# Side-chain swaps in a minibinder for a DUF3887 protein

The target is a DUF3887 domain-containing protein from Caenispirillum.

Target sequence: MPAVLHRLRAVLVLVPLMFTAATGPAAGQVIDSPESWTEGTFNELRAGRYDGFETRLREALEADPRQLTDMVARLRQWAGTDQVIYVDLLLNQNYGSSLLRRVYQVHYGGRRFMFFLTQFARGSDGWLLMDFKASTSPGDFLGP

Starting binder sequence: MKGVKRIERSPDGKVSLYYFAEVDDAHAAPFELARDYRAANPGKPPLLFLMKDDEGDYVVKMIV

Modelled complex:
């Protein structure tokens, strides 16, 4: 009788819903430079310092703390031991002088990707982080 | 490093910009830079960004 061969199934983690941490009003820290803030935040991620990554987001956003903690925990679980290699700026949209929307593709060593959306609005004395989202689906941020 | 056309470094050596005309060269560079830096600096991987500047060049920014 032929043996039934069980193939190892690759567990493809599809996240149809975005990892979202921020939907609240812009009551967080005023940011002098969206670029420098983003670099510092991705530096925490690259270093595997997920508590530092969460702290930077918490300081910049007035978001539901539970949603932020959940997003970071899911990101950490998804990444496992894979390390960030580099961050690719896919989309840099400037809406006049007052709104910045950027999409990043973060490249991990296991040939896995996480896509991030940042959105900043100009306030009277600097920038306010309006949105910070993560998704494994680029279509969540890049349109149809 | 293949295809690099210009390198700029900050005075303190912490930021380097690598300019490429060809997209394939720009996407290959972060892997080489991460590998070489990590070999010389165990446990201290660099932060690497890839972007396109307004002049049409691909720029890899390395922050250490």

None of these binders has been made or assayed; all structures and effects on binding are predictions.

## Candidate 1: P46T + I63V

With P46T + I63V, the design is far less likely to bind, by the model. In the parent sequence, the best design so far, loop residue P46 grazes target R46, and I63 on strand 4 rests against target E39. The candidate cannot be placed reliably on the target, and neither swap can be blamed individually.

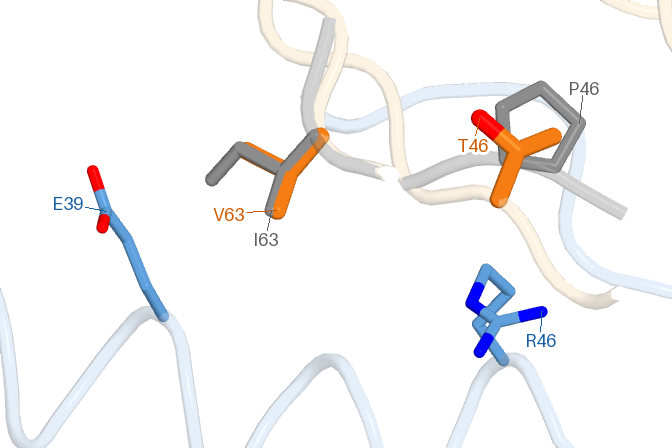
P46T + I63V overlaid on the parent's pose, with old side chains gray, new ones orange, and target E39 and R46 blue. Throughout, dashed lines are the polar contacts of just the one model drawn; the text counts only contacts that most of the models share.

## Candidate 2: L50T

L50T makes the modelled interaction much weaker. On binder strand 3, L50 lies against target Y86 and D88 while its backbone pairs with target V87 and L89. Threonine is shorter and more polar, and the model finds no dependable binding position with it. Leucine's hydrophobic bulk probably supports the strand pairing.

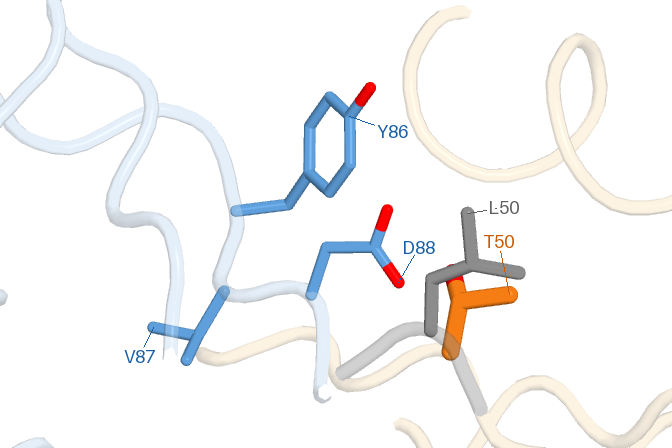
L50T beside target Y86, V87 and D88.

## Candidate 3: R38T

The R38T candidate is expected to be a far stronger binder and becomes the parent sequence. R38, in binder helix 1, hydrogen-bonds to target Q83 and the backbone of target V84, whereas T38 makes no lasting contact. Lost bonds do not explain a gain, though pinning down a flexible, charged arginine may cost more than its bonds return.

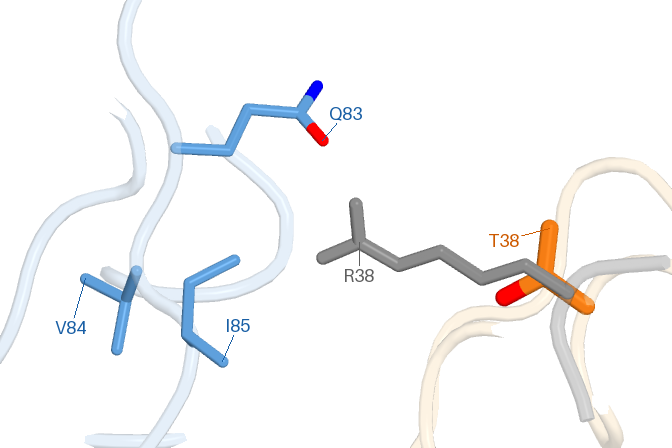
R38T near target Q83, V84 and I85.

## Candidate 4: P30I + K61E

After P30I + K61E, the model rates binding as much less likely. Binder P30 in helix 1 sits against target Y86, and binder K61 on strand 4 forms a salt bridge with target E39. The candidate has no reliable placement. Repulsion between glutamates is a plausible cause, but the helix swap may also contribute.

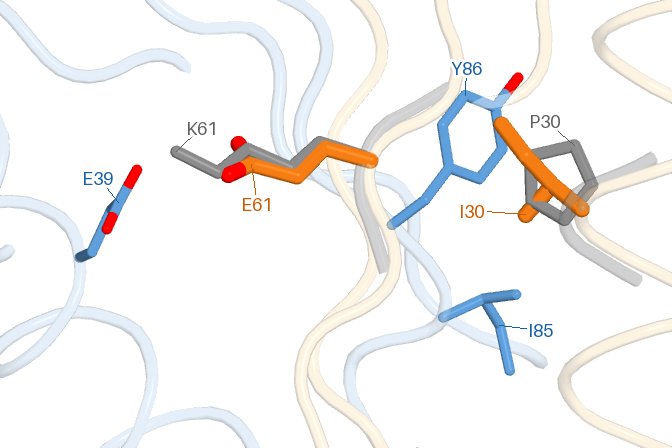
P30I + K61E overlaid on the parent's pose, with target E39, I85 and Y86.

## Candidate 5: F31I + F49L

The modelled interaction weakens sharply with F31I + F49L. In the parent sequence, helix residue F31 touches target I85 and Y86, and F49 on strand 3 touches target E39, F42 and V87. Neither smaller replacement holds a steady contact, and the binder shifts position, suggesting that at least one ring helps seat it.

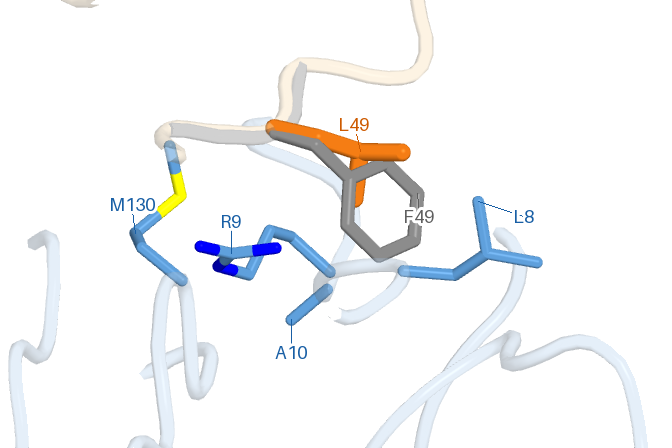
F49L, with the parent overlaid on the new pose, near target L8, R9, A10 and M130.

## Candidate 6: P45S

P45S is expected to give a weaker binder. The binder's loop keeps its backbone hydrogen bond to target R46, while serine trades proline's packing on that arginine for a second hydrogen bond. Here the extra bond may not repay the loss of packing or loop stiffness.

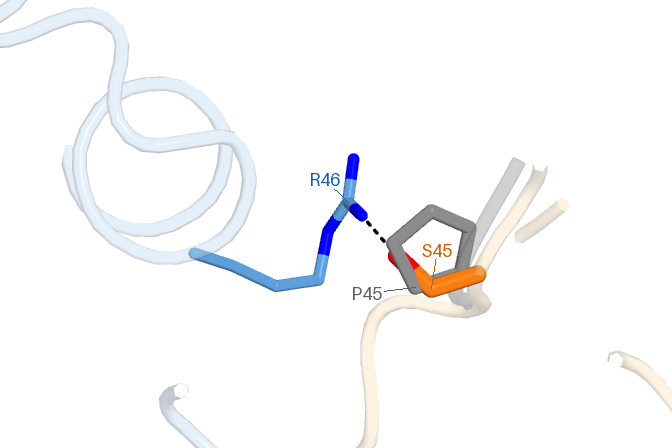
P45S beside target R46.

## Candidate 7: F31H

F31H makes the design more likely to bind, by the model, and joins R38T in the parent sequence. Histidine preserves the helix's packing against target I85 and Y86, and elsewhere binder K61 gains a salt bridge to target E35. A smaller, more polar ring may suit this spot, although the benefit could be indirect.

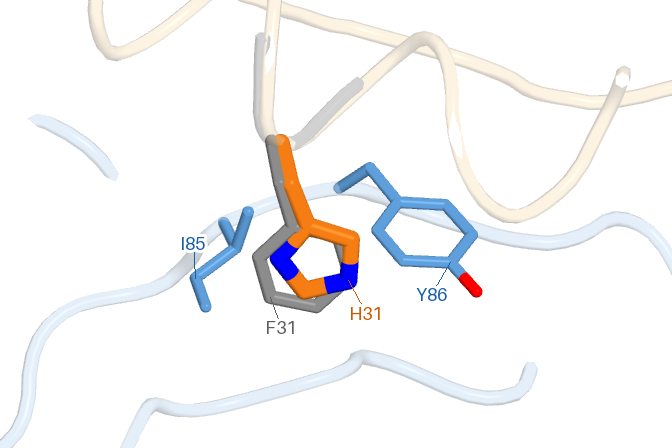
F31H against target I85 and Y86.

## Candidate 8: P46I + L48I

A much weaker binder is expected from P46I + L48I. Binder position 46 retains the backbone hydrogen bond it now makes to target R46. On strand 3, I48 touches target Y86 and pairs with target V87, as leucine does, and binder F49 adds contact with target Y104. These contacts leave the drop unexplained.

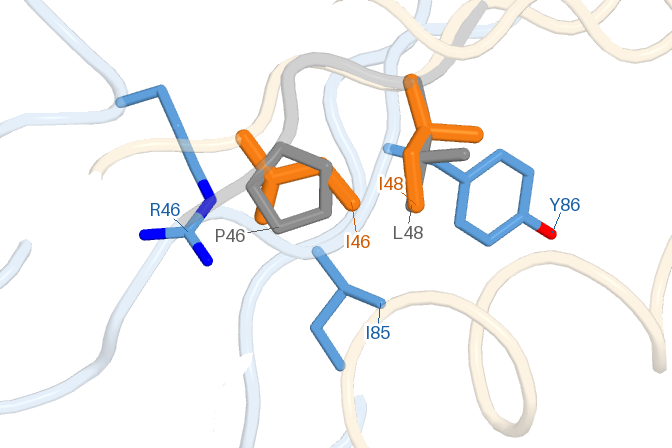
P46I + L48I with target R46, I85 and Y86.

## Candidate 9: H31M + P46R

By the model, H31M + P46R is far less likely to bind. With no trustworthy placement, neither binder H31's packing on target I85 and Y86 nor the loop's bond to target R46 has a clear counterpart. Losing a ring and putting an arginine near the target's own could each hurt.

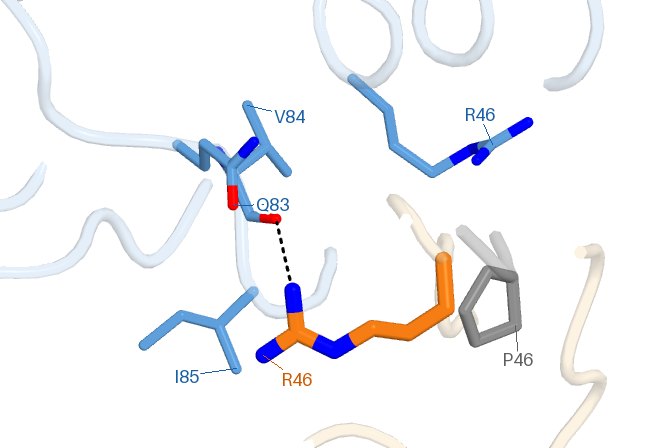
The binder's P46R swap near target R46, Q83, V84 and I85.

## Candidate 10: H31W + P46W

H31W + P46W greatly weakens the modelled interaction. Binder W31 keeps target I85 and Y86 and also reaches G109 and R111. Binder W46 keeps the backbone bond and adds packing on target R46 and I85. More contact need not mean a better fit: the large rings may strain the binder, or losing proline may outweigh them.

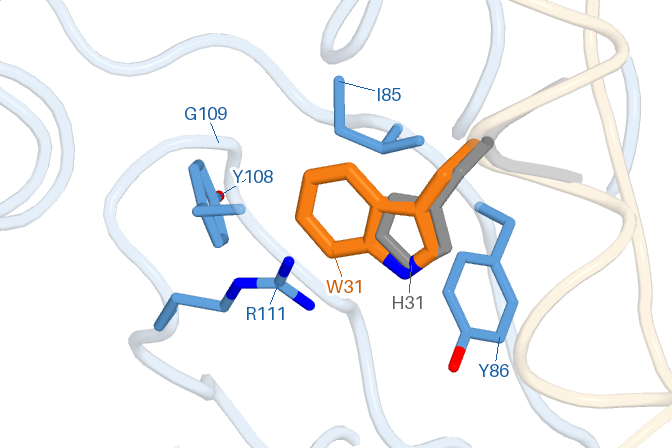
H31W among target I85, Y86, Y108, G109 and R111.

## Candidate 11: F49K + M51E

F49K + M51E leaves the design much less likely to bind, by the model. On binder strand 3, F49 covers target E39, F42 and V87, and M51 meets target L89. The model cannot settle on a position for the charged version, probably because burying charges against this largely hydrophobic surface is costly.

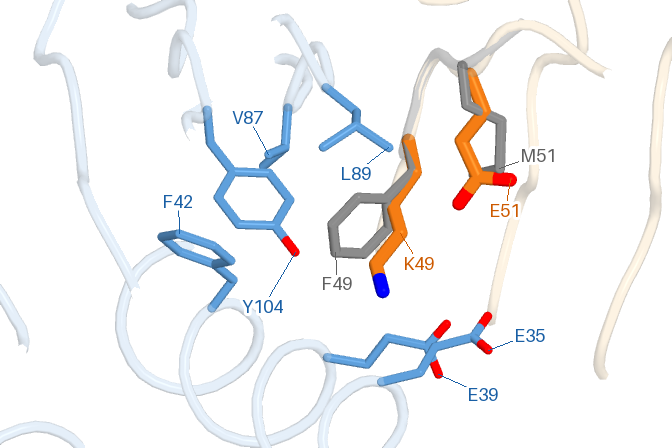
F49K + M51E overlaid on the parent's pose, with target E35, E39, F42, V87, L89 and Y104.

## Candidate 12: L47H

With L47H, the modelled interaction gets far weaker. L47 on binder strand 3 nestles against E39, F42 and N43 of the target's helix. Histidine hydrogen-bonds to target N43 and touches target R46 but gives up E39 and F42. Binder K61 also loses its bridge to target E35 and replaces binder I63 in packing on target E39. One polar bond seems a poor exchange.

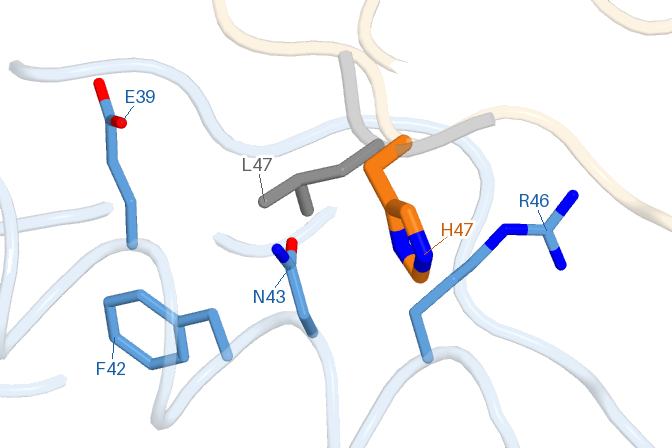
L47H facing target E39, F42, N43 and R46.

## Candidate 13: P46Q

P46Q alone is expected to yield a much weaker binder. The loop's backbone bond to target R46 survives, and binder F49 picks up target Y104, so contacts offer no explanation. Proline restricts the backbone and may hold the loop in a useful shape just before strand 3.

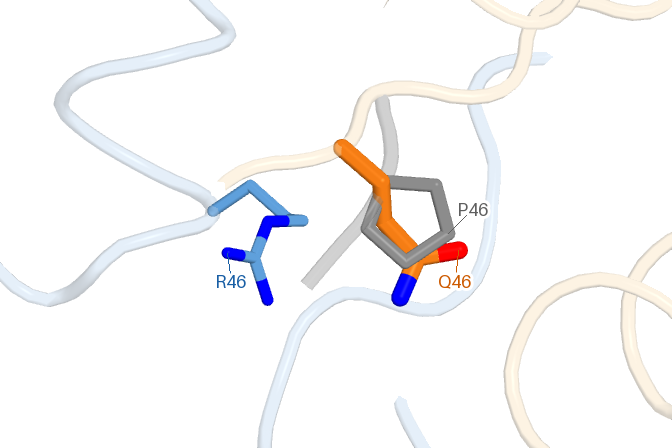
The binder's P46Q swap beside target R46.

## Candidate 14: L47F + F49I

L47F + F49I leaves the modelled interaction about as strong, and the parent sequence stays. Binder F47 keeps leucine's contacts and adds target V87, while I49 lets go of target E39 and F42, keeps V87 and reaches Y104. Packing on target E39 also passes from binder I63 to K61. The larger residue may compensate for its smaller neighbour.

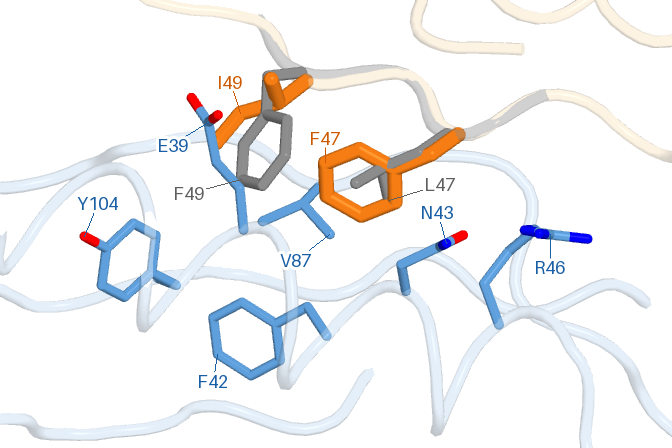
L47F + F49I with target E39, F42, N43, R46, V87 and Y104.

## Candidate 15: P46K

The model makes binding far less likely with P46K. Lysine, like glutamine, preserves the loop's backbone bond to target R46. Charge repulsion is possible, but neutral glutamine also fares badly, so the loss of proline is the simpler inference.

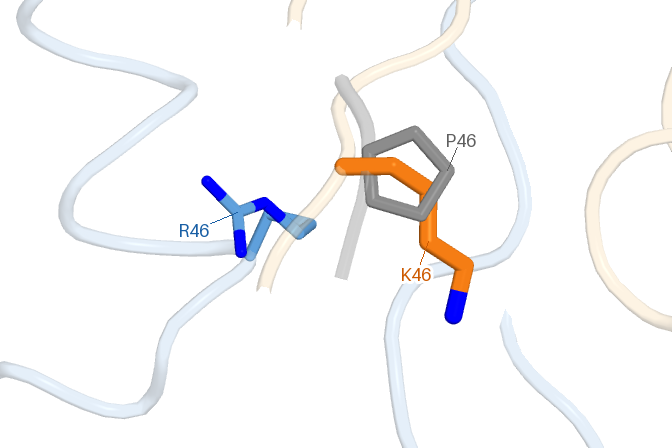
The binder's P46K swap beside target R46.

## Candidate 16: P45S + M51Y

P45S + M51Y is expected to be a stronger binder, and both swaps are kept. In the parent sequence, P45 now only leans on target R46. S45 hydrogen-bonds to it through both backbone and side chain, while binder P46 loses its own bond. On strand 3, Y51 rests on target L89, as methionine does. P45S alone is unfavorable in candidate 6, but that design also lacks H31, so tyrosine cannot be given sole credit.

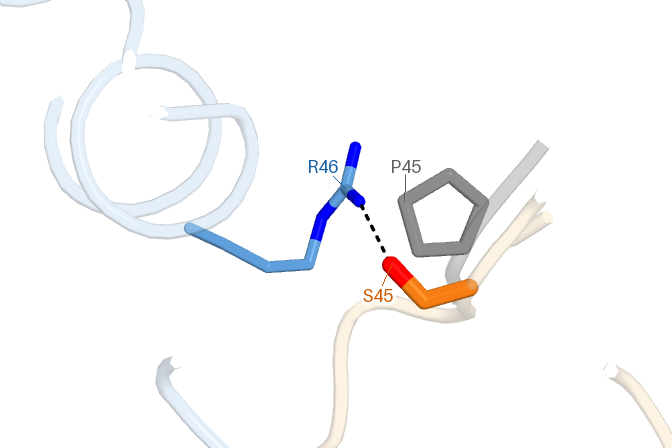
P45S next to target R46.

## The best design and what the target wants

Candidate 16, carrying F31H + R38T + P45S + M51Y, is the best overall. It has a confidently modelled interface and is expected to be a far stronger binder than the start.

Final sequence: MKGVKRIERSPDGKVSLYYFAEVDDAHAAPHELARDYTAANPGKSPLLFLYKDDEGDYVVKMIV

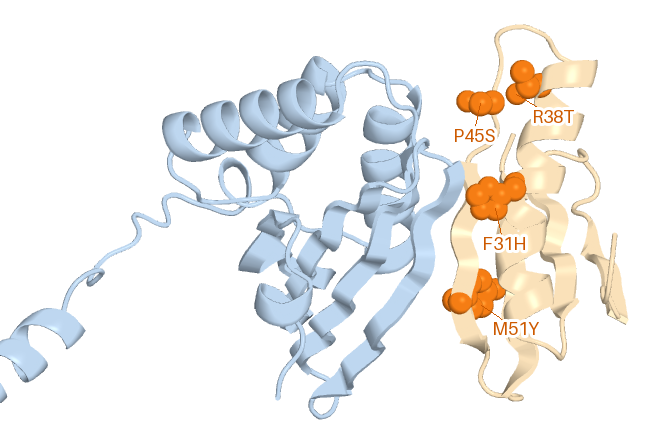
The final complex, with the target pale blue, the binder pale orange and the swapped side chains as orange spheres.

The predictions favor a binder strand that pairs its backbone with target V87 and L89, through binder L48 and L50. Hydrophobic or aromatic side chains suit binder positions 47 and 49, around target F42, and position 51, over target L89. From the binder's helix, H27, P30 and a modest ring at 31, preferably histidine, gather around target Y86. Binder K61 offers a positive charge to target E35 and E39.

They also favor threonine over arginine at binder position 38 and keeping proline at 46, with serine at 45 favored only alongside the other final swaps. They disfavor the polar or charged replacements tried on strand 3, and they do not reliably reward extra hydrogen bonds or bulk.